# Side-chain edits in a minibinder against an Erwiniaceae fimbrial protein

Target, a fimbrial protein from Erwiniaceae (possibly a single domain of it): MSNGTITFSADIIRESMSIPVIRRAIESIDPGPSGNIHVDMGAVSESQLSGIGNAVRPVMFEMRFDNYDASKVRVNFEGISSEFISGALESTNPAVAVRLYDAYGNILPINTPREYPLYPGVNVIRFISSLVVTGDKVCAGSLKASASYTLSYA

Starting minibinder, 91 residues: DEESRPLNGRRFIAYYLENGTVVRVFRRVSTGKFYIKVQEEDEEPESEEEYEASGRPIENLAALVEYLSENYSEKVSDEIFNKVVSLLNEQ

Co-folded model of the target and the binder:
């Protein structure tokens, strides 16, 4: 069993600017007693963050499992759920949460474990994070959201 | 304009660009793959078979996110993403 922290960050800006979309290869996590993942979601215009329930700024992150003597891994992202959109991770912005998805587009509610097969050799499990609007007034400024993750091998 | 329409019981997303074209995304539920075509906005939507035969295949949502970021502005990419995930997670 391994535990770690995942932190999401973004900067919410007032001006609508042409900002290059950067897909971030993000940290592969090694299986150990702990590990920290940081997902930098970049600058996001507040004008893109209108309409409760709308999702923007998808950013991928991944977990890499090399040569594990296990046939599956159980992954759980633990954190404080948004009171407005159940299963989305609460952030420091009261009108924005972070929603997680598997690579196939299924929403991954936080605090809900999921199992993934592991095969001999290198396994890469990809996830997507997005910002989701939870309120009418999105304030500019930095945004952070934090969760723990727990990995259990079988 | 419609953001999505069933096509033979399958999900289909349309996003209209300012230049008079439309990005259409079809998802094959049984495989989870996506197929993307850019068409003139006055063209009739094609059948799912035509999308699988001539559309750009995209393996999954992660691959779709990469494709959108490489081919469209941030605004367009985010709006297409939002339409896709909203449709996929509705019941």

The starting binder met the target mainly through its second and third helices. Helix 2 lay against target Pro58, Met60, Ile128 and the loop around Ala103. Helix 3 ran along target residues Asn54 to Pro58 and continued past Tyr101 to Ile107. All structures and binding outcomes described here were computed, and none was measured. Each design was made from, and compared with, the best one so far, termed the parent sequence.

## A62W

Replacing binder Ala62, in helix 2, with tryptophan was predicted to increase affinity. Alanine had touched target Met60 and Ala103 and formed a backbone hydrogen bond with the latter. Tryptophan preserved these interactions and also reached target Arg24, Arg126 and Ile128, suggesting that its ring covered surface that a methyl group left exposed. This design became the parent sequence.

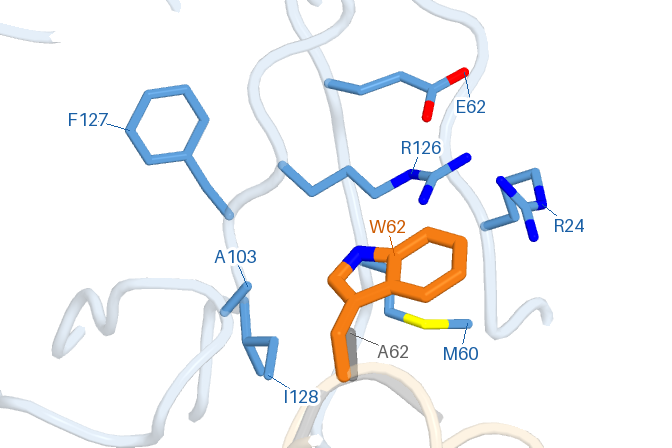
A62W (old side chain gray, new one orange), with target residues including Met60, Ala103, Arg126 and Ile128 in blue. These views use one predicted model apiece and draw its polar contacts as dashes; the text counts only contacts that most of the models share.

## E74Q

All told, the E74Q variant bound about as strongly as the parent sequence in the prediction. Binder Glu74, in helix 3, had touched target Val21 and formed a salt bridge with Arg57. The neutral glutamine merely rested against Arg57, so the charge pair appeared dispensable in this background. The edit was not kept.

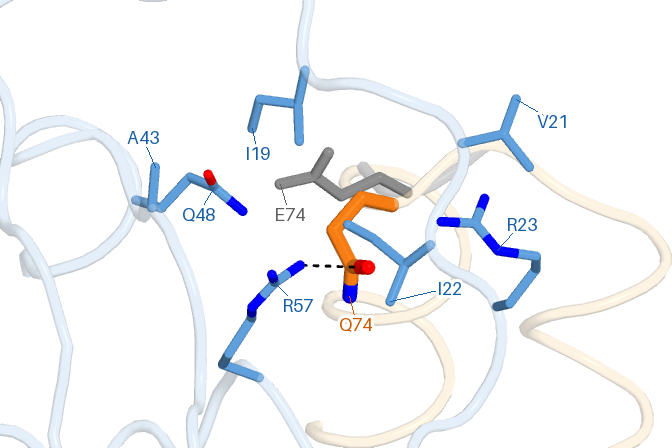
E74Q, with target Val21, Arg23, Gln48 and Arg57.

## L88V

The result for L88V, late in helix 3, was that predicted binding improved. Binder Leu88 had only grazed target Tyr104 and Gly105, whereas valine settled against Gly105 and Asn106. The shorter, branched side chain may have fitted this loop more closely. Elsewhere, binder Val85 gained contact with target Ile107, and binder Glu74 formed a hydrogen bond to target Gln48. L88V joined A62W in the parent sequence.

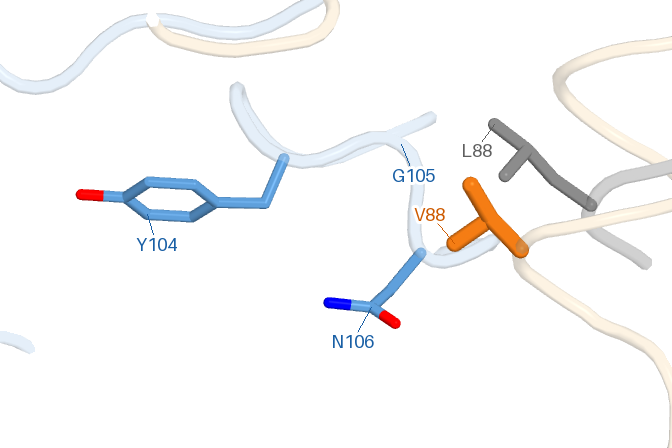
L88V beside target Tyr104, Gly105 and Asn106.

## N82M

With N82M, in the middle of helix 3, computed binding went down sharply. Binder Asn82 had lain against target Asn54 and Ala55 and hydrogen-bonded to the Ala55 backbone. Methionine, which has no amide to make that bond, touched only Asn54. Leaving the target's backbone without its polar partner was a plausible cause, and Asn82 was retained.

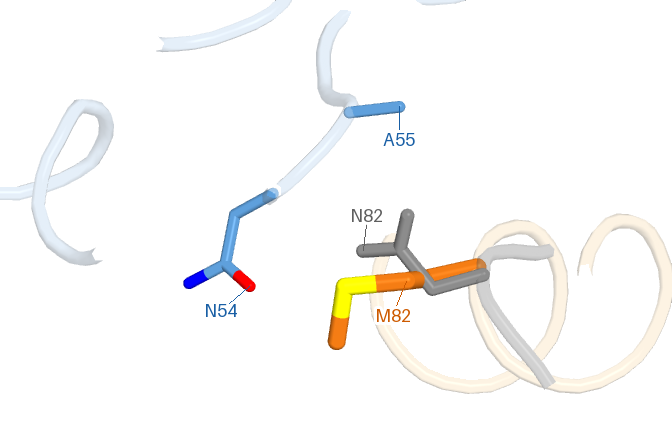
N82M, with target Asn54 and Ala55.

## V65L

The predicted affinity of the V65L variant probably stayed level with that of the parent sequence. Binder Val65, in helix 2, contacted target Pro58 and Met60, and leucine extended that contact to Ile128. This nonpolar patch apparently accommodated either aliphatic side chain without rewarding the larger one. Valine remained in place.

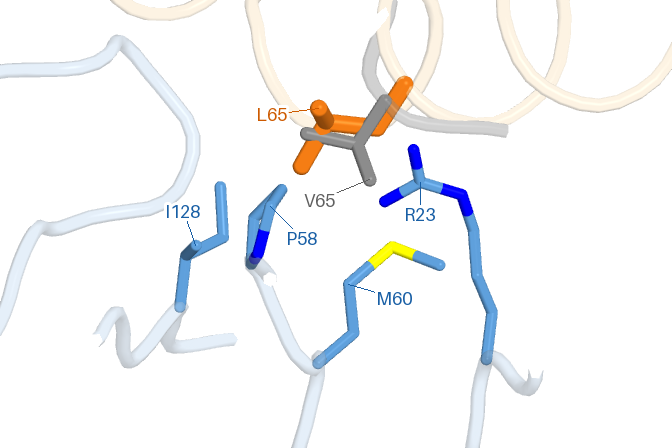
V65L near target Pro58, Met60 and Ile128.

## L61Y, E74Q and N82V

A design combining L61Y, E74Q and N82V was expected to bind far more weakly than the parent sequence. No reliable bound arrangement emerged, so its contacts could not be assessed. The edits replaced the binder leucine lying against target Tyr104, Gly105 and Ile128, the charge paired with Arg57, and the amide bonded to Ala55. Loss of that amide was a reasonable suspect after N82M, but no single edit could be blamed, and none was kept.

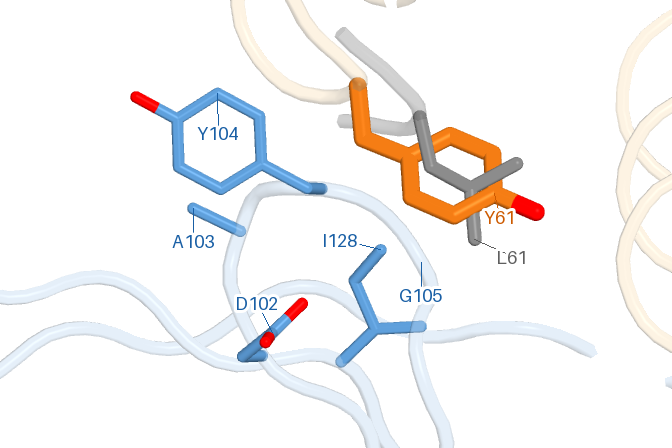
The L61Y edit, with target Ala103, Tyr104, Gly105 and Ile128.

## K75E

The K75E variant was predicted to keep roughly the affinity of the parent sequence. Neither lysine nor glutamate at this helix 3 position made lasting contact with the target, which probably explained why reversing the charge mattered so little. Binder Glu74 lost its hydrogen bond to target Gln48 without evident cost. The edit was set aside.

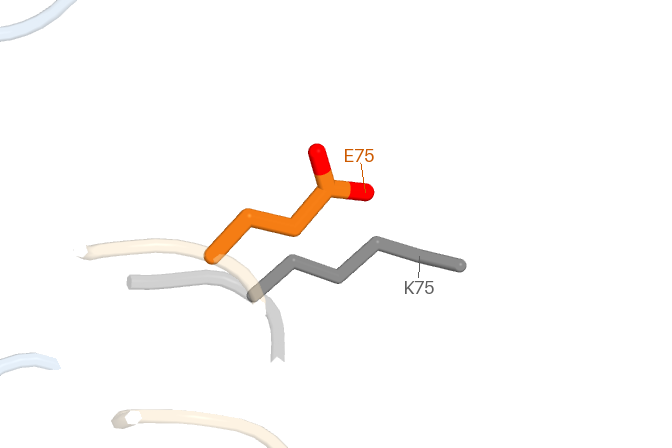
K75E, with no target residue near enough to be drawn.

## L61V

On balance, L61V, at the start of helix 2, made little difference to modelled binding. Like leucine, valine contacted target Tyr104, Gly105 and Ile128 and formed a backbone hydrogen bond with Ala103, against which it also packed. Neighbouring binder Trp62 lost its interactions with target Ala103 and Arg126 but picked up Val59. The smaller side chain seemed adequate, though the parent sequence kept leucine.

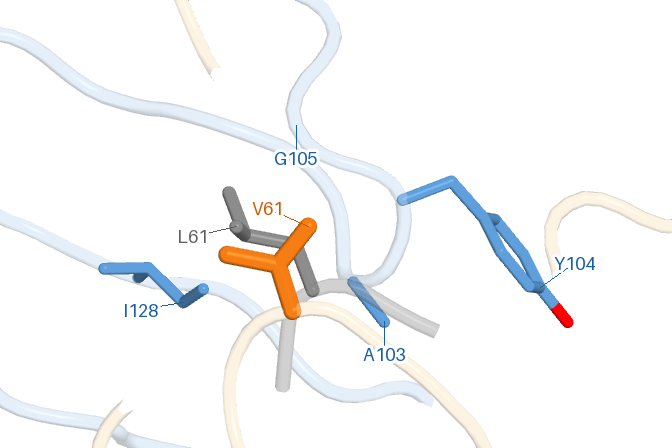
L61V among target Ala103, Tyr104, Gly105 and Ile128.

## E74D

For E74D, predicted binding held steady. The shorter aspartate gave up the contact with target Val21 and the hydrogen bond to Gln48, but it preserved the salt bridge to Arg57 and formed another with Arg23. Either acid apparently suited these basic target residues, and glutamate was retained.

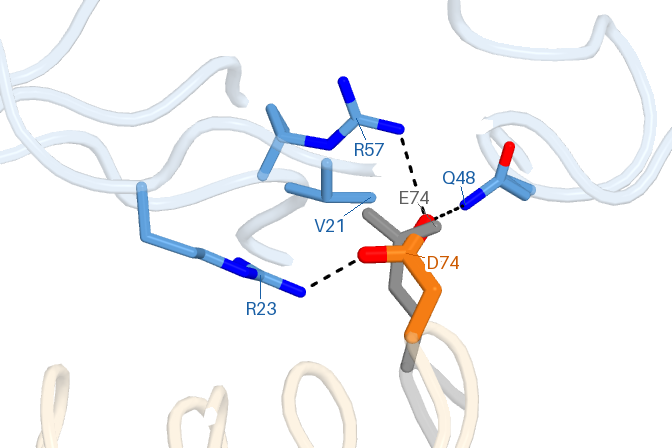
E74D, with target Val21, Arg23, Gln48 and Arg57.

## W62T

When binder Trp62 became threonine, computed binding stayed about where it was. Threonine did not reach target Arg24 or Arg126, but it still contacted Met60, Ala103 and Ile128 and kept the backbone bond to Ala103. A large ring was therefore not essential. Reaching Ile128, which tryptophan and threonine did and the original alanine did not, may have mattered more. Tryptophan stayed in the parent sequence.

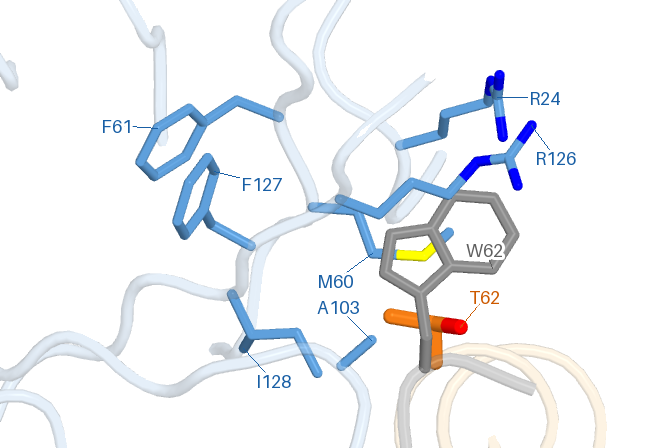
W62T, with target residues including Met60, Ala103, Arg126 and Ile128.

## W62Q, E74L and N89Y

With W62Q, E74L and N89Y together, predicted affinity sank far below that of the parent sequence. The complex could not be modelled with confidence. The edits removed the binder's ring over target Met60 and Ile128, its acid beside Arg57, and the Asn89 amide that bonded to the backbone of Gly105 and Ile107. Their separate effects could not be resolved, and the design was discarded.

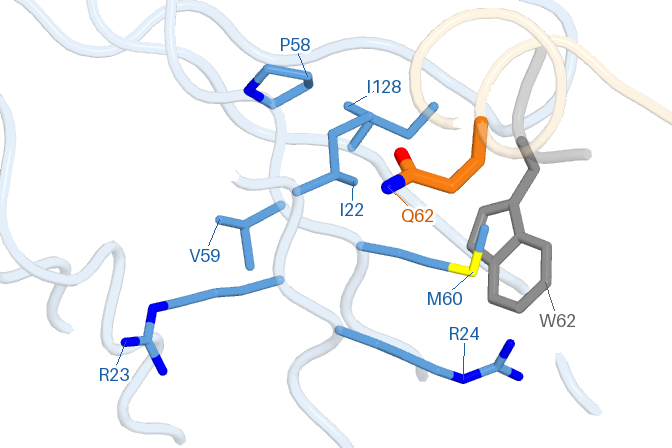
The W62Q edit, with target residues including Arg24, Pro58, Met60 and Ile128.

## L61S

The L61S variant was expected to bind about as tightly as the parent sequence. Serine lost leucine's contacts with target Gly105 and Ile128, but it kept the backbone bond to Ala103, still touched Tyr104, and added a hydrogen bond to the Tyr104 backbone. Binder Val65 also reached target Ile128, and binder Trp62 bonded to the backbone of target Phe127. These gains may have offset the lost nonpolar surface. The edit was not adopted.

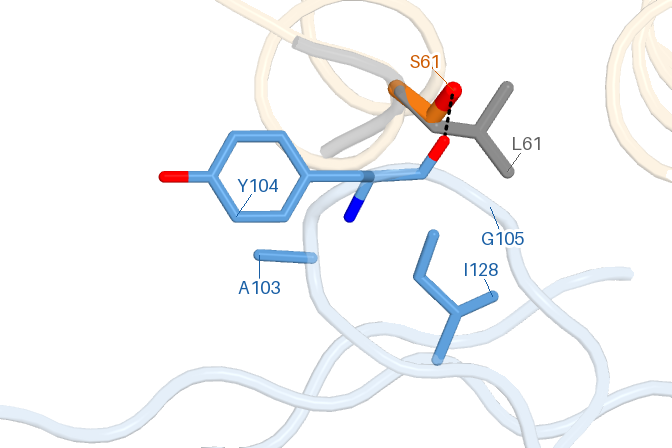
L61S beside target Ala103, Tyr104, Gly105 and Ile128.

## N89L

The N89L variant was predicted to lose affinity. Binder Asn89, at the far end of helix 3, had hydrogen-bonded to the backbone of target Gly105 and Ile107 while resting against Asn106 and Ile107. Leucine is similar in size but cannot form side-chain hydrogen bonds, and it touched only Gly105. Binder Val85 also lost contact with Ile107. The target loop seemed to need a polar partner here, and asparagine was kept.

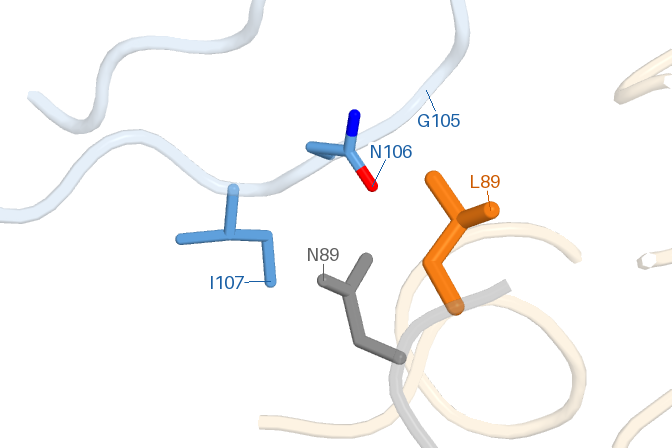
N89L, with target Gly105, Asn106 and Ile107.

## L61D

Overall, the L61D variant bound far more weakly in the prediction. It yielded no dependable pose, so the explanation remained tentative. Because valine and serine had been tolerated, the loss of leucine's bulk was an unlikely cause. More plausibly, a carboxylate was costly to bury against the target's Ala103 to Gly105 backbone and nonpolar Ile128. The edit was rejected.

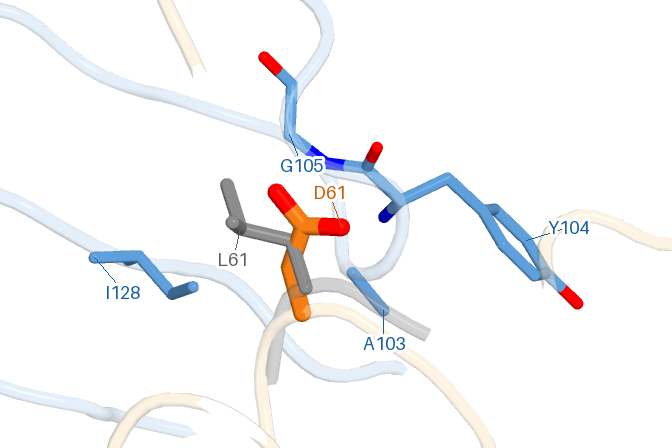
L61D near target Ala103, Tyr104, Gly105 and Ile128.

## G32R, L61F and E66K

The outcome of combining G32R, L61F and E66K was that predicted binding improved. In the binder's third strand, Arg32 reached target Tyr104, where glycine had made no stable contact. Binder Phe61 kept leucine's contacts with target Tyr104, Gly105 and Ile128, along with the backbone bond to Ala103. In helix 2, the salt bridge from binder Glu66 to target Arg24 gave way to contact between Lys66 and target Met60.

The long arginine and lysine side chains and the aromatic ring may have covered more of the target's surface, but no edit was tested alone, so the gain belonged to the set. All three entered the parent sequence.

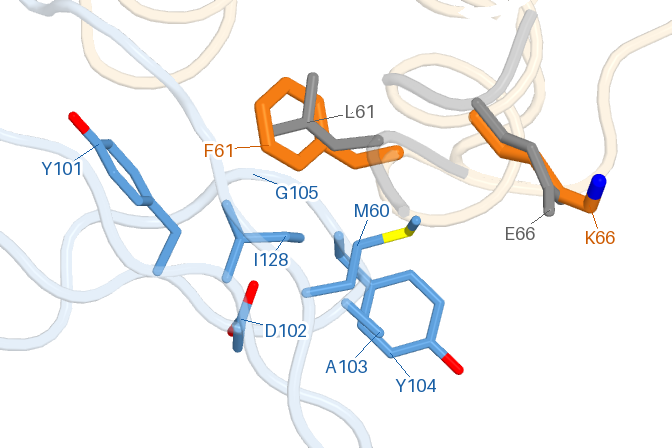
L61F and E66K, with target residues including Met60, Ala103, Tyr104 and Ile128.

## E74Q in the updated parent sequence

When E74Q was made in this background, computed binding dropped steeply. Glutamine still lay against target Arg57 but lacked the salt bridge to it and the hydrogen bond to Gln48. Binder Asn82 and Val85 also lost contact with target Ala55 and Ile107, respectively. The same edit had been neutral earlier, which suggested that the value of the charge depended on the rest of the binder, although the contacts did not fully explain the difference. Glu74 was retained.

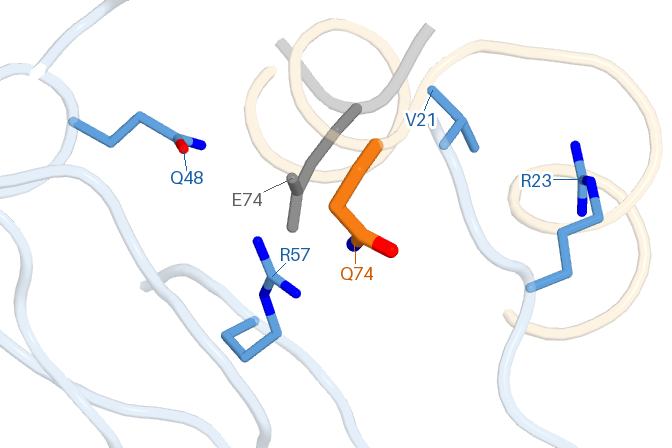
E74Q, with target Val21, Arg23, Gln48 and Arg57.

## N82Y

The modelled affinity of the N82Y variant fell well below that of the parent sequence, a large loss. Tyrosine still touched target Asn54 and Ala55 but made no hydrogen bond to the Ala55 backbone, presumably because its hydroxyl lay too far out. As with methionine, packing alone seemed unable to replace the short amide. The edit was not kept.

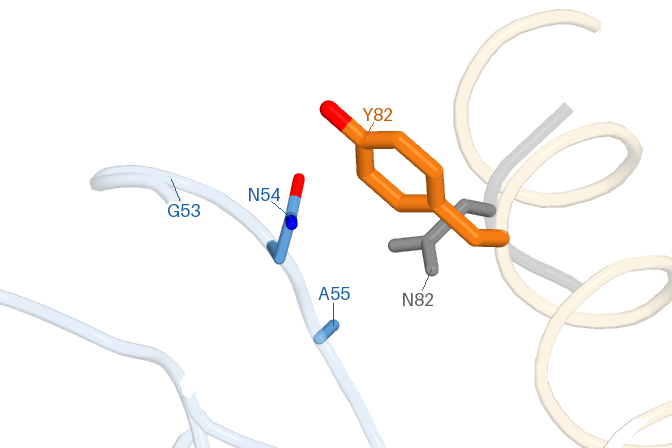
N82Y beside target Gly53, Asn54 and Ala55.

## N60S, A63E and N82M

A design carrying N60S, A63E and N82M was expected to bind more weakly than the parent sequence. In the loop before helix 2, binder Asn60 had rested on target Tyr104, whereas serine only brushed Ala103. Binder Glu63 formed a salt bridge with target Arg126, where alanine had made no persistent contact. Binder Met82 touched target Asn54 and Ala55 but again lacked the bond to the Ala55 backbone. The decline agreed with the earlier N82M result, though these edits could not be separated, and none was carried forward.

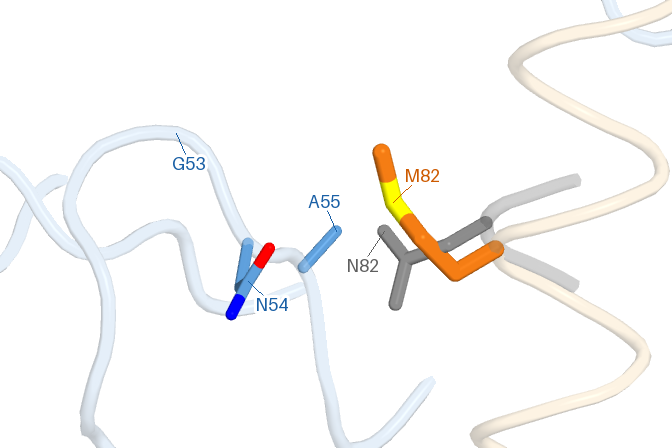
The N82M edit, with target Gly53, Asn54 and Ala55.

## The best design and what the target favored

The best design carried G32R, L61F, A62W, E66K and L88V. Its interface was modelled with confidence, and it was predicted to bind far better than the starting binder.

Final sequence: DEESRPLNGRRFIAYYLENGTVVRVFRRVSTRKFYIKVQEEDEEPESEEEYEASGRPIENFWALVKYLSENYSEKVSDEIFNKVVSLVNEQ

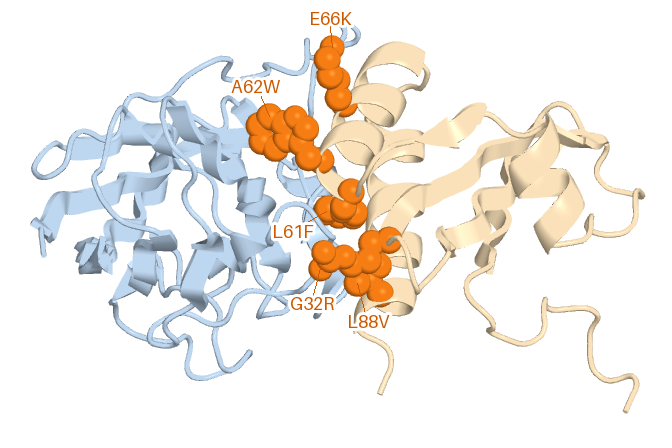
The final complex, with the target in pale blue, the binder in pale orange and the side chains that differ from the start as orange spheres.

Along helix 3, the predictions favored precisely placed polar groups: binder Asn82 against the backbone of target Ala55, Asn89 against the backbone of Gly105 and Ile107, and an acid at position 74 beside Arg57. Valine was preferred to leucine at binder position 88. Binder Asp78, bonded to the backbone of target Arg57, and Phe81 and Val85, both against target Tyr101, also supported the interface but were never varied.

Helix 2 was more permissive. The predictions favored a side chain at binder position 62 that reached target Ile128, as tryptophan and threonine did, and accepted valine or leucine at 65. Position 61 tolerated several uncharged residues while its backbone bonded to target Ala103, and phenylalanine there was favored as part of a set with Arg32 and Lys66. The changes to avoid, according to the predictions, were aspartate at 61, nonpolar or aromatic replacements for Asn82, leucine at 89 and, in the best design, loss of the negative charge at 74.